Antibody Fv variants against a TusA family sulfurtransferase

Target, a TusA family sulfurtransferase from Acetobacteraceae: MLKSMSDQPDQQLDIRSETCPMTFVRTRLKLDRMAKGELLEVLYAGEEPARNLPKTATEQGHAVILHEEGRLIIRKG

Starting Fv: VH: QVQLQQSGPRLVRPSQTLSLTCAISGDSVNKYLTVWSWIRQSPSRGLEWLGRTGYSLRWNNDYAVSVKSRITVNPDTSRNQFTLQLNSVTPEDTALYYCARVDIYRRRDYFDYWGQGTLVTVSS VL: QSALTQPASVSGSPGQSITISCTGTSSDVGLLDTLTWYQQHPDKAPKVLLYYVDERPSGVSSRFSGSKSGNTASLTISGLQAEDQADYHCSSPLENIRFVFGGGTKLTVL

This is the structural model for those sequences.
């Protein structure tokens, strides 16, 4: 019912079953296909993606909007 | 047009819980990546961000370190409002309390709408 | 101690230009690319004057302008008017959608 009262992320990526380097590869590929300003929600598991996904997204010119355990929201830069 | 209307008691005794409500019209408390915050203002500390609730496909909350052990901010979608609870208050919690909105989704990383303010006095 | 430092007060005469500074004192606020300025008149809630350092919302006079250099942002008010007498606050987002405010600056128009 009332989903019209809120927006959703433009793209979602679930990599909870992935490990390095596929966590990075899949995230990078998803962001590469997105338009500037679009939002990507990433669901992940483990400490390695928690450390590296925000870092690499920032290094590639994207903005990390929210980072909580197991979830990352990135705005394509 | 978005409006934020505050309500709650203006006098609270030390050690009690300060509770305030911010009712929203012209917007929805569960709007994606829209953040609903409480901010207080006192002569000694100026404006001080206290905490927020926000919806991003699930609810998430975060709070200022200075109050983190005593604060809760809760949304209420059925009434389209959000609340502040600040436990174990002392006279140092006397301040003018505001609720305010940030529209992160639209890259407006600032408080664009504010409630009218509620002066809360903590004294015996 | 706030991660943003402002002078406690500044003053100017009608018609003059004045500048209010906001300096980041912590890596948490970075280079202030997202710095916001608020104006607050007595008994009123703060109102946005500038965001992203120098972007002016609709309805805000072009007399208000912003800039930054290094980790210091500046609000400049030109053609100072009596109604500009108010408190001015800078603010910056932090990680995970948290926020910090400067200590505020009281502007007196003499």

The site spans target strands bearing hydrophobic L39, I65, L66 and I73 and positively charged R71 and R75, plus the loop from S6 to P9. Binder residues are marked VH or VL, unmarked residues are the target's, and numbering is sequential along each chain. All structures and effects on binding are computed predictions, not measurements. The starting Fv is the first running best.

1. How do VH Y32G and VH I104E fare together? Result: Predicted binding is far weaker. VH Y32 originally lies along target S6 to P9, and the VH I104 backbone hydrogen-bonds to R75. The variant cannot be placed reliably. Losing the aromatic ring may be costly, but neither substitution is isolated.

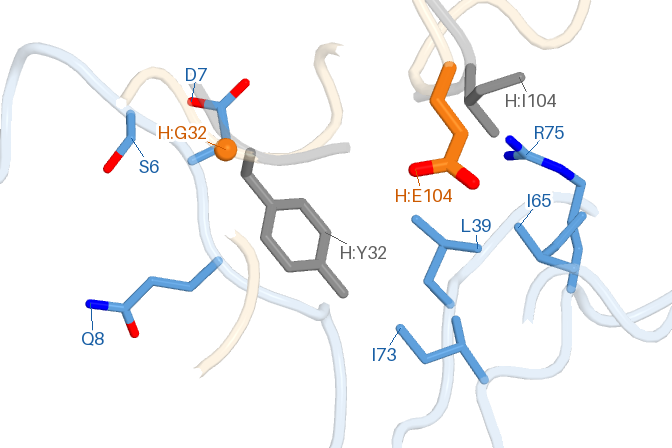
VH Y32G and VH I104E are overlaid on the earlier pose near target D7 and R75, with old side chains gray, new ones orange and target residues blue. Only one of the repeated predictions is pictured each time, with dashes for its possible hydrogen bonds; a bond that most other predictions lack is treated as absent in the text.

2. What follows from VH L33V with VH L57Y? Result: The design ranks far lower. In the running best, VH L33 nestles among L39, I65 and I73, while VH L57 touches P9. No dependable pose emerges, so it is only an inference that valine is too short for that hydrophobic patch.

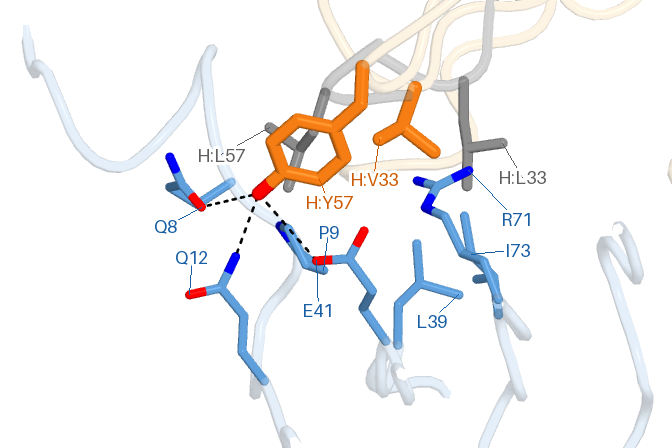
VH L33V and VH L57Y appear with target P9, L39 and I73.

3. What about VH R58Y with VH Y105N? Result: Predicted binding is much weaker. VH R58 sits against the like-charged R71, and VH Y105 contacts L39 while bonding to R75 through its backbone. Any relief of repulsion may be outweighed by lost packing, though the variant's position is uncertain.

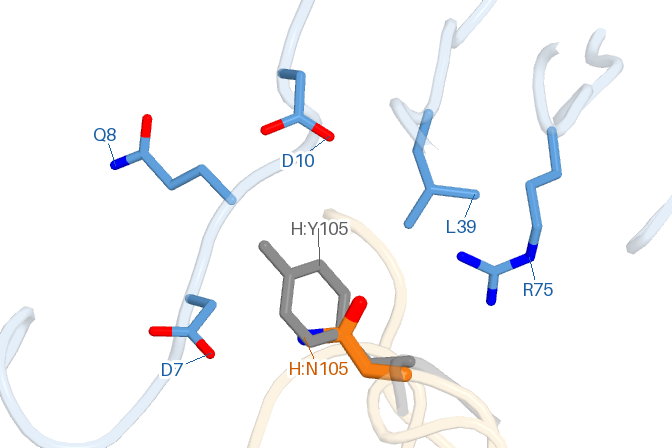
VH Y105N is overlaid on the earlier pose near target L39 and R75.

4. Where do VH Y32F and VH I104L place the design? Result: It ranks far lower. One removes a hydroxyl beside the target loop, and the other shifts a side-chain branch near R75. Without a trustworthy pose, the contacts cannot explain so large an effect from conservative substitutions.

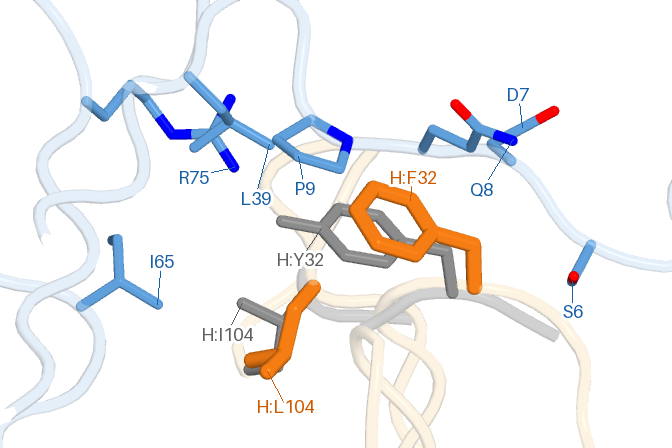
VH Y32F and VH I104L are overlaid on the earlier pose near target Q8 and R75.

5. What do VH S28Y and VH N60K do? Result: Predicted binding is weaker. VH S28 has no lasting target contact, whereas VH N60 rests on L66. Lysine might be unwelcome near the positive R71, but the variant has no reliable pose to support this.

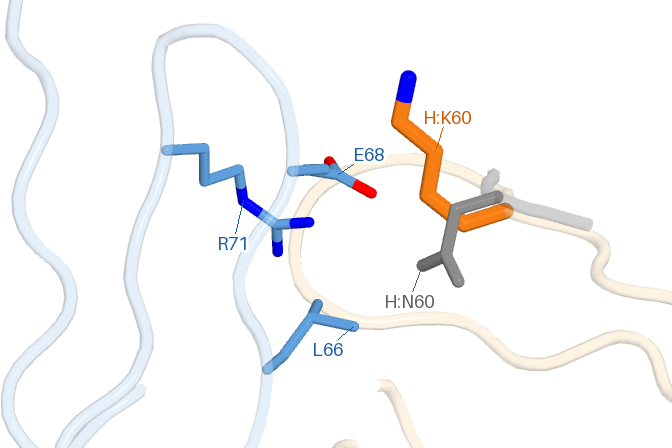
VH N60K is shown with target L66, E68 and R71.

6. How does VL P93F compare? Result: Predicted binding is far stronger, and this becomes the running best. Proline made no steady contact, while phenylalanine settles against I65, a suitable nonpolar partner. Elsewhere, VL N96 gains a backbone hydrogen bond with I65, and R75 gains a salt bridge with VH D109 and a hydrogen bond with VL Y52, while losing its bond to VH Y105. The ring may help seat both chains.

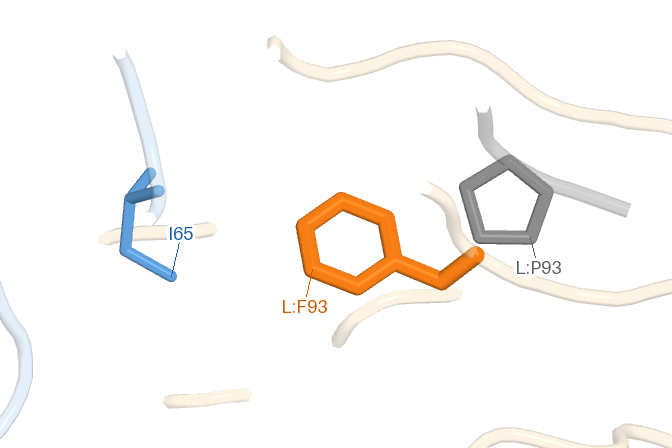
VL P93F is shown beside target I65.

7. What happens with VH G26S and VH K31A? Result: The design ranks far below the running best. Neither original residue touches the target consistently, and the variant cannot be positioned with confidence, so contacts offer no explanation. An altered CDR-H1 shape is one possibility.

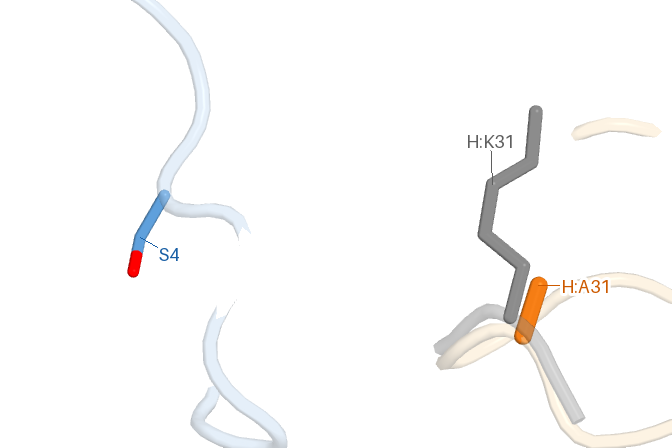
VH K31A appears near target S4.

8. How do VH D27F and VH I104V fare? Result: The design ranks higher, and both are carried forward. VH position 27 has no steady contact before or after, and VH V104 keeps the backbone bond to R75. VH K31 gains a salt bridge with D7, while hydrogen bonds from VH N60 to E68 and VL I97 to I65 disappear. The benefit may be indirect and cannot be assigned to either substitution.

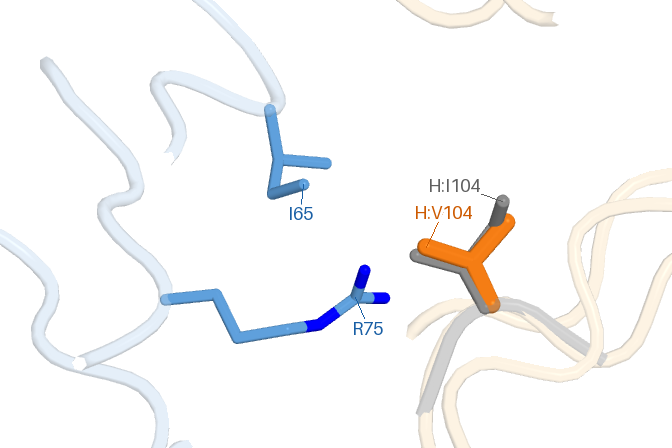
VH I104V is shown with target I65 and R75.

9. What comes of VH Y32W with the reversal VH V104I? Result: Predicted binding is far weaker. Tryptophan keeps the contacts with D7, Q8 and P9 and also reaches L39 and I73, and VH position 104 still bonds to R75. However, VH L33 loses L39, and VH L57 moves from Q8 and P9 to R71. The larger ring may crowd its neighbours, though the reversal could contribute.

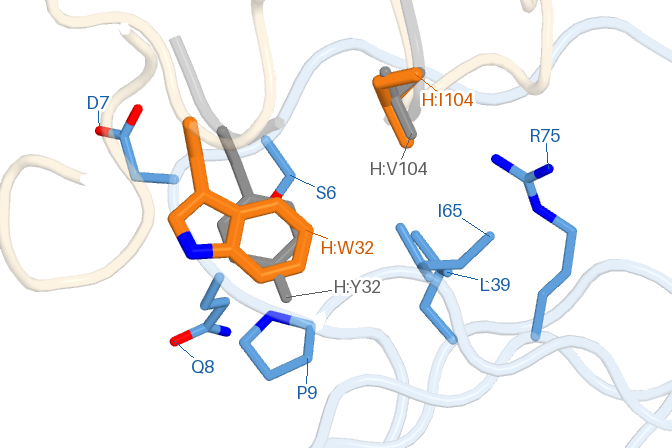
VH Y32W and VH V104I appear with target Q8, P9, L39 and R75.

10. What is the effect of VL N96L alone? Result: It ranks far lower. Asparagine pairs backbone to backbone with I65, touches L66 and hydrogen-bonds to the H67 backbone. Leucine's side chain cannot make that last bond, a plausible reason why no convincing pose is found.

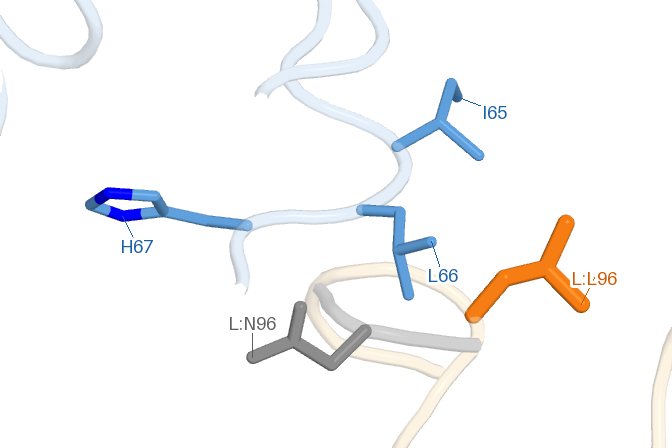
VL N96L is overlaid on the earlier pose near target I65, L66 and H67.

11. Where do VH G54V and VH L57S lead? Result: Predicted binding is stronger, and both join the running best. VH position 54 still lacks steady contact. Serine gives up leucine's packing on Q8 and P9 and only grazes E41 and R71. VL I97 regains its backbone bond with I65, and VH R58 stops pressing against R71. The loops may settle more comfortably, but neither substitution can be credited alone.

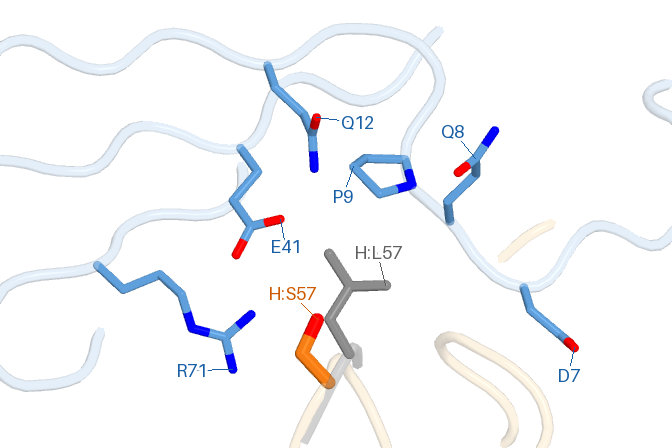
VH L57S is shown with target Q8, P9, E41 and R71.

12. What about VH L33I with VH R107Y? Result: The design ranks much lower. Isoleucine retains L39 and I73 but loses I65, and VH Y32 now touches L39. Tyrosine removes a positive charge beside R75, keeps that contact and adds K36 and G37. The lost I65 contact suggests that leucine's branching fits the hydrophobic patch better.

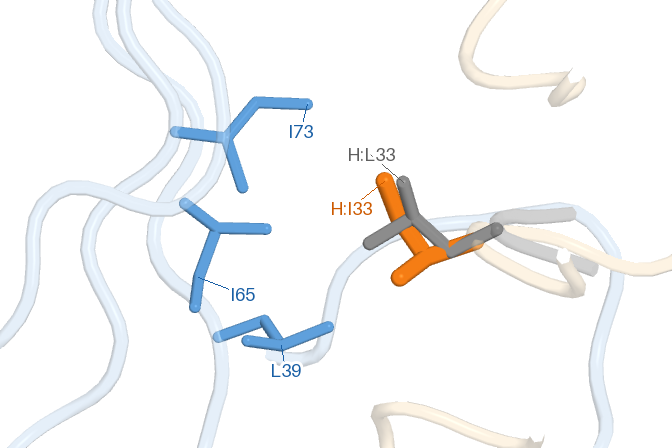
VH L33I appears with target L39, I65 and I73.

13. How does VH S56M fare? Result: Predicted binding is weaker. Serine hydrogen-bonds to R71 through both backbone and side chain. Methionine keeps only the backbone bond while lying against L66, R71 and I73. VH Y32 gains a bond to E41 and VL I97 reaches L66, but VH L33 loses I73, VH N60 loses L66 and VL F93 loses I65. The added bulk seems a poor exchange for the hydroxyl and the displaced packing.

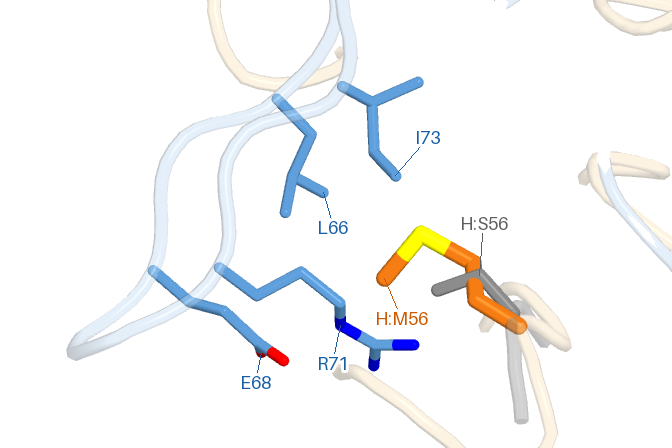
VH S56M is shown with target L66, R71 and I73.

14. What do VH S56G and VH R107Y do together? Result: The design ranks lower. Glycine loses both hydrogen bonds to R71 and scarcely reaches it, while tyrosine replaces arginine against R75 and also meets G37. As with methionine, the missing serine hydroxyl is a likely cost.

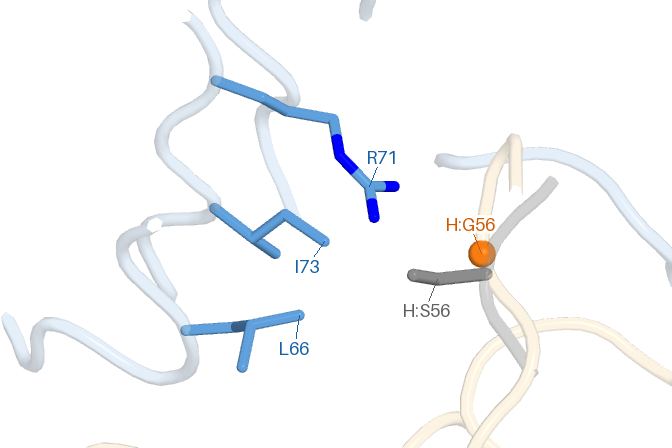
VH S56G appears with target L66, R71 and I73.

15. How does VH N60Y with VH R107G compare? Result: Predicted binding is weaker. Tyrosine stays on L66, trades the hydrogen bond with E68 for packing, and bonds to R71. Glycine leaves R75 almost untouched. Salt bridges from VH K31 to D7 and VH R58 to E68 vanish, which may outweigh the eased repulsion between VH R58 and R71.

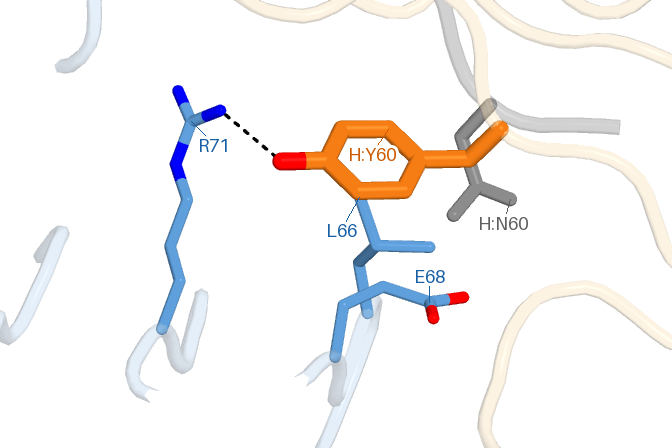
VH N60Y is shown with target L66, E68 and R71.

16. What follows from VH R106H and VH R107K? Result: Predicted binding is about the same, so the running best stays. VH R106 only brushes K3 and M5, and histidine brushes K3 alone. Lysine rests against R75 as arginine did, so little packing changes.

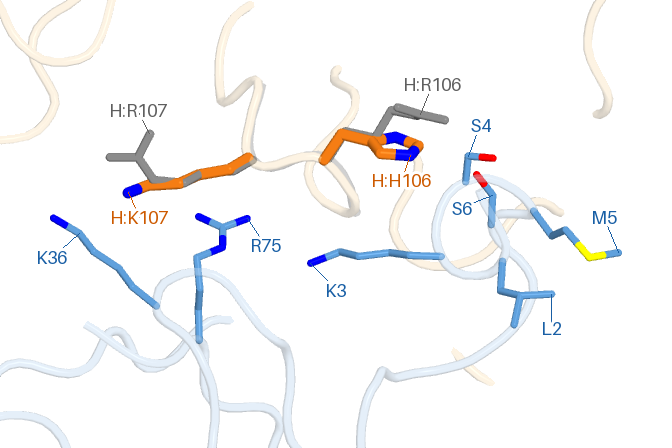
VH R106H and VH R107K appear with target K3, M5 and R75.

17. What does VH R107Y do alone? Result: It ranks about level and is not kept. Tyrosine contacts G37 and R75 without arginine's like charge, while VH Y105 loses a backbone bond to K3. This tolerance points to VH L33I and VH S56G as the likely costs in designs 12 and 14.

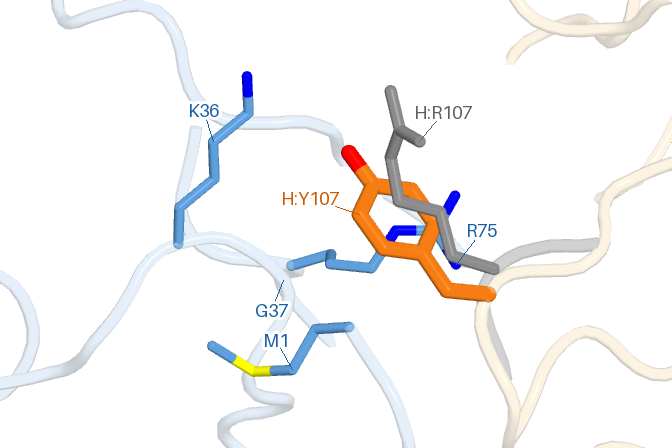
VH R107Y is shown with target K36, G37 and R75.

The overall best is design 11, which ranks far higher than the start and has a confidently predicted interface. It carries VL P93F and the VH substitutions D27F, G54V, L57S and I104V.

Its sequence: VH: QVQLQQSGPRLVRPSQTLSLTCAISGFSVNKYLTVWSWIRQSPSRGLEWLGRTVYSSRWNNDYAVSVKSRITVNPDTSRNQFTLQLNSVTPEDTALYYCARVDVYRRRDYFDYWGQGTLVTVSS VL: QSALTQPASVSGSPGQSITISCTGTSSDVGLLDTLTWYQQHPDKAPKVLLYYVDERPSGVSSRFSGSKSGNTASLTISGLQAEDQADYHCSSFLENIRFVFGGGTKLTVL

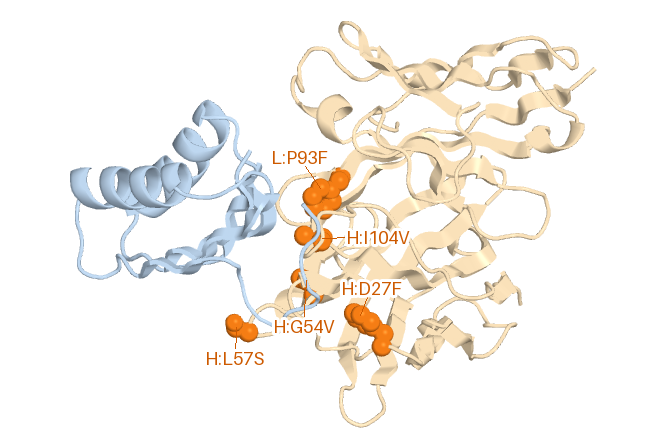
The whole final complex shows the target in pale blue and the binder in pale orange, with side chains that differ from the start as orange spheres.

The predictions favor a binder that covers the target's hydrophobic strands and hydrogen-bonds to their backbone. VL F93, VL I97 and VH L33 meet I65, with the leucine also covering L39 and I73. VL N96 and VL I97 pair with the I65 backbone, and the asparagine side chain reaches the H67 backbone. Single substitutions give the clearest support for an aromatic ring at VL 93, an amide at VL 96 and a small hydroxyl at VH 56, facing R71.

Around this core, VH Y32, VH Y105 and, in the final model, VH F27 lay aromatic rings against the target's N-terminal loop. VH K31, VH R58 and VH D109 supply opposite charges for D7, E68 and R75, respectively. VH N60 hydrogen-bonds to E68, while VL Y52 and the VH V104 backbone hold R75.

The predictions disfavor replacing the polar side chains at VL 96 or VH 56 with hydrophobic ones. Paired substitutions also caution against changing VH L33 and, less directly, VH Y32 or VH N60. VH 106 and VH 107 tolerate some variation. Extra bulk is best avoided where it displaces the packing of neighbouring residues.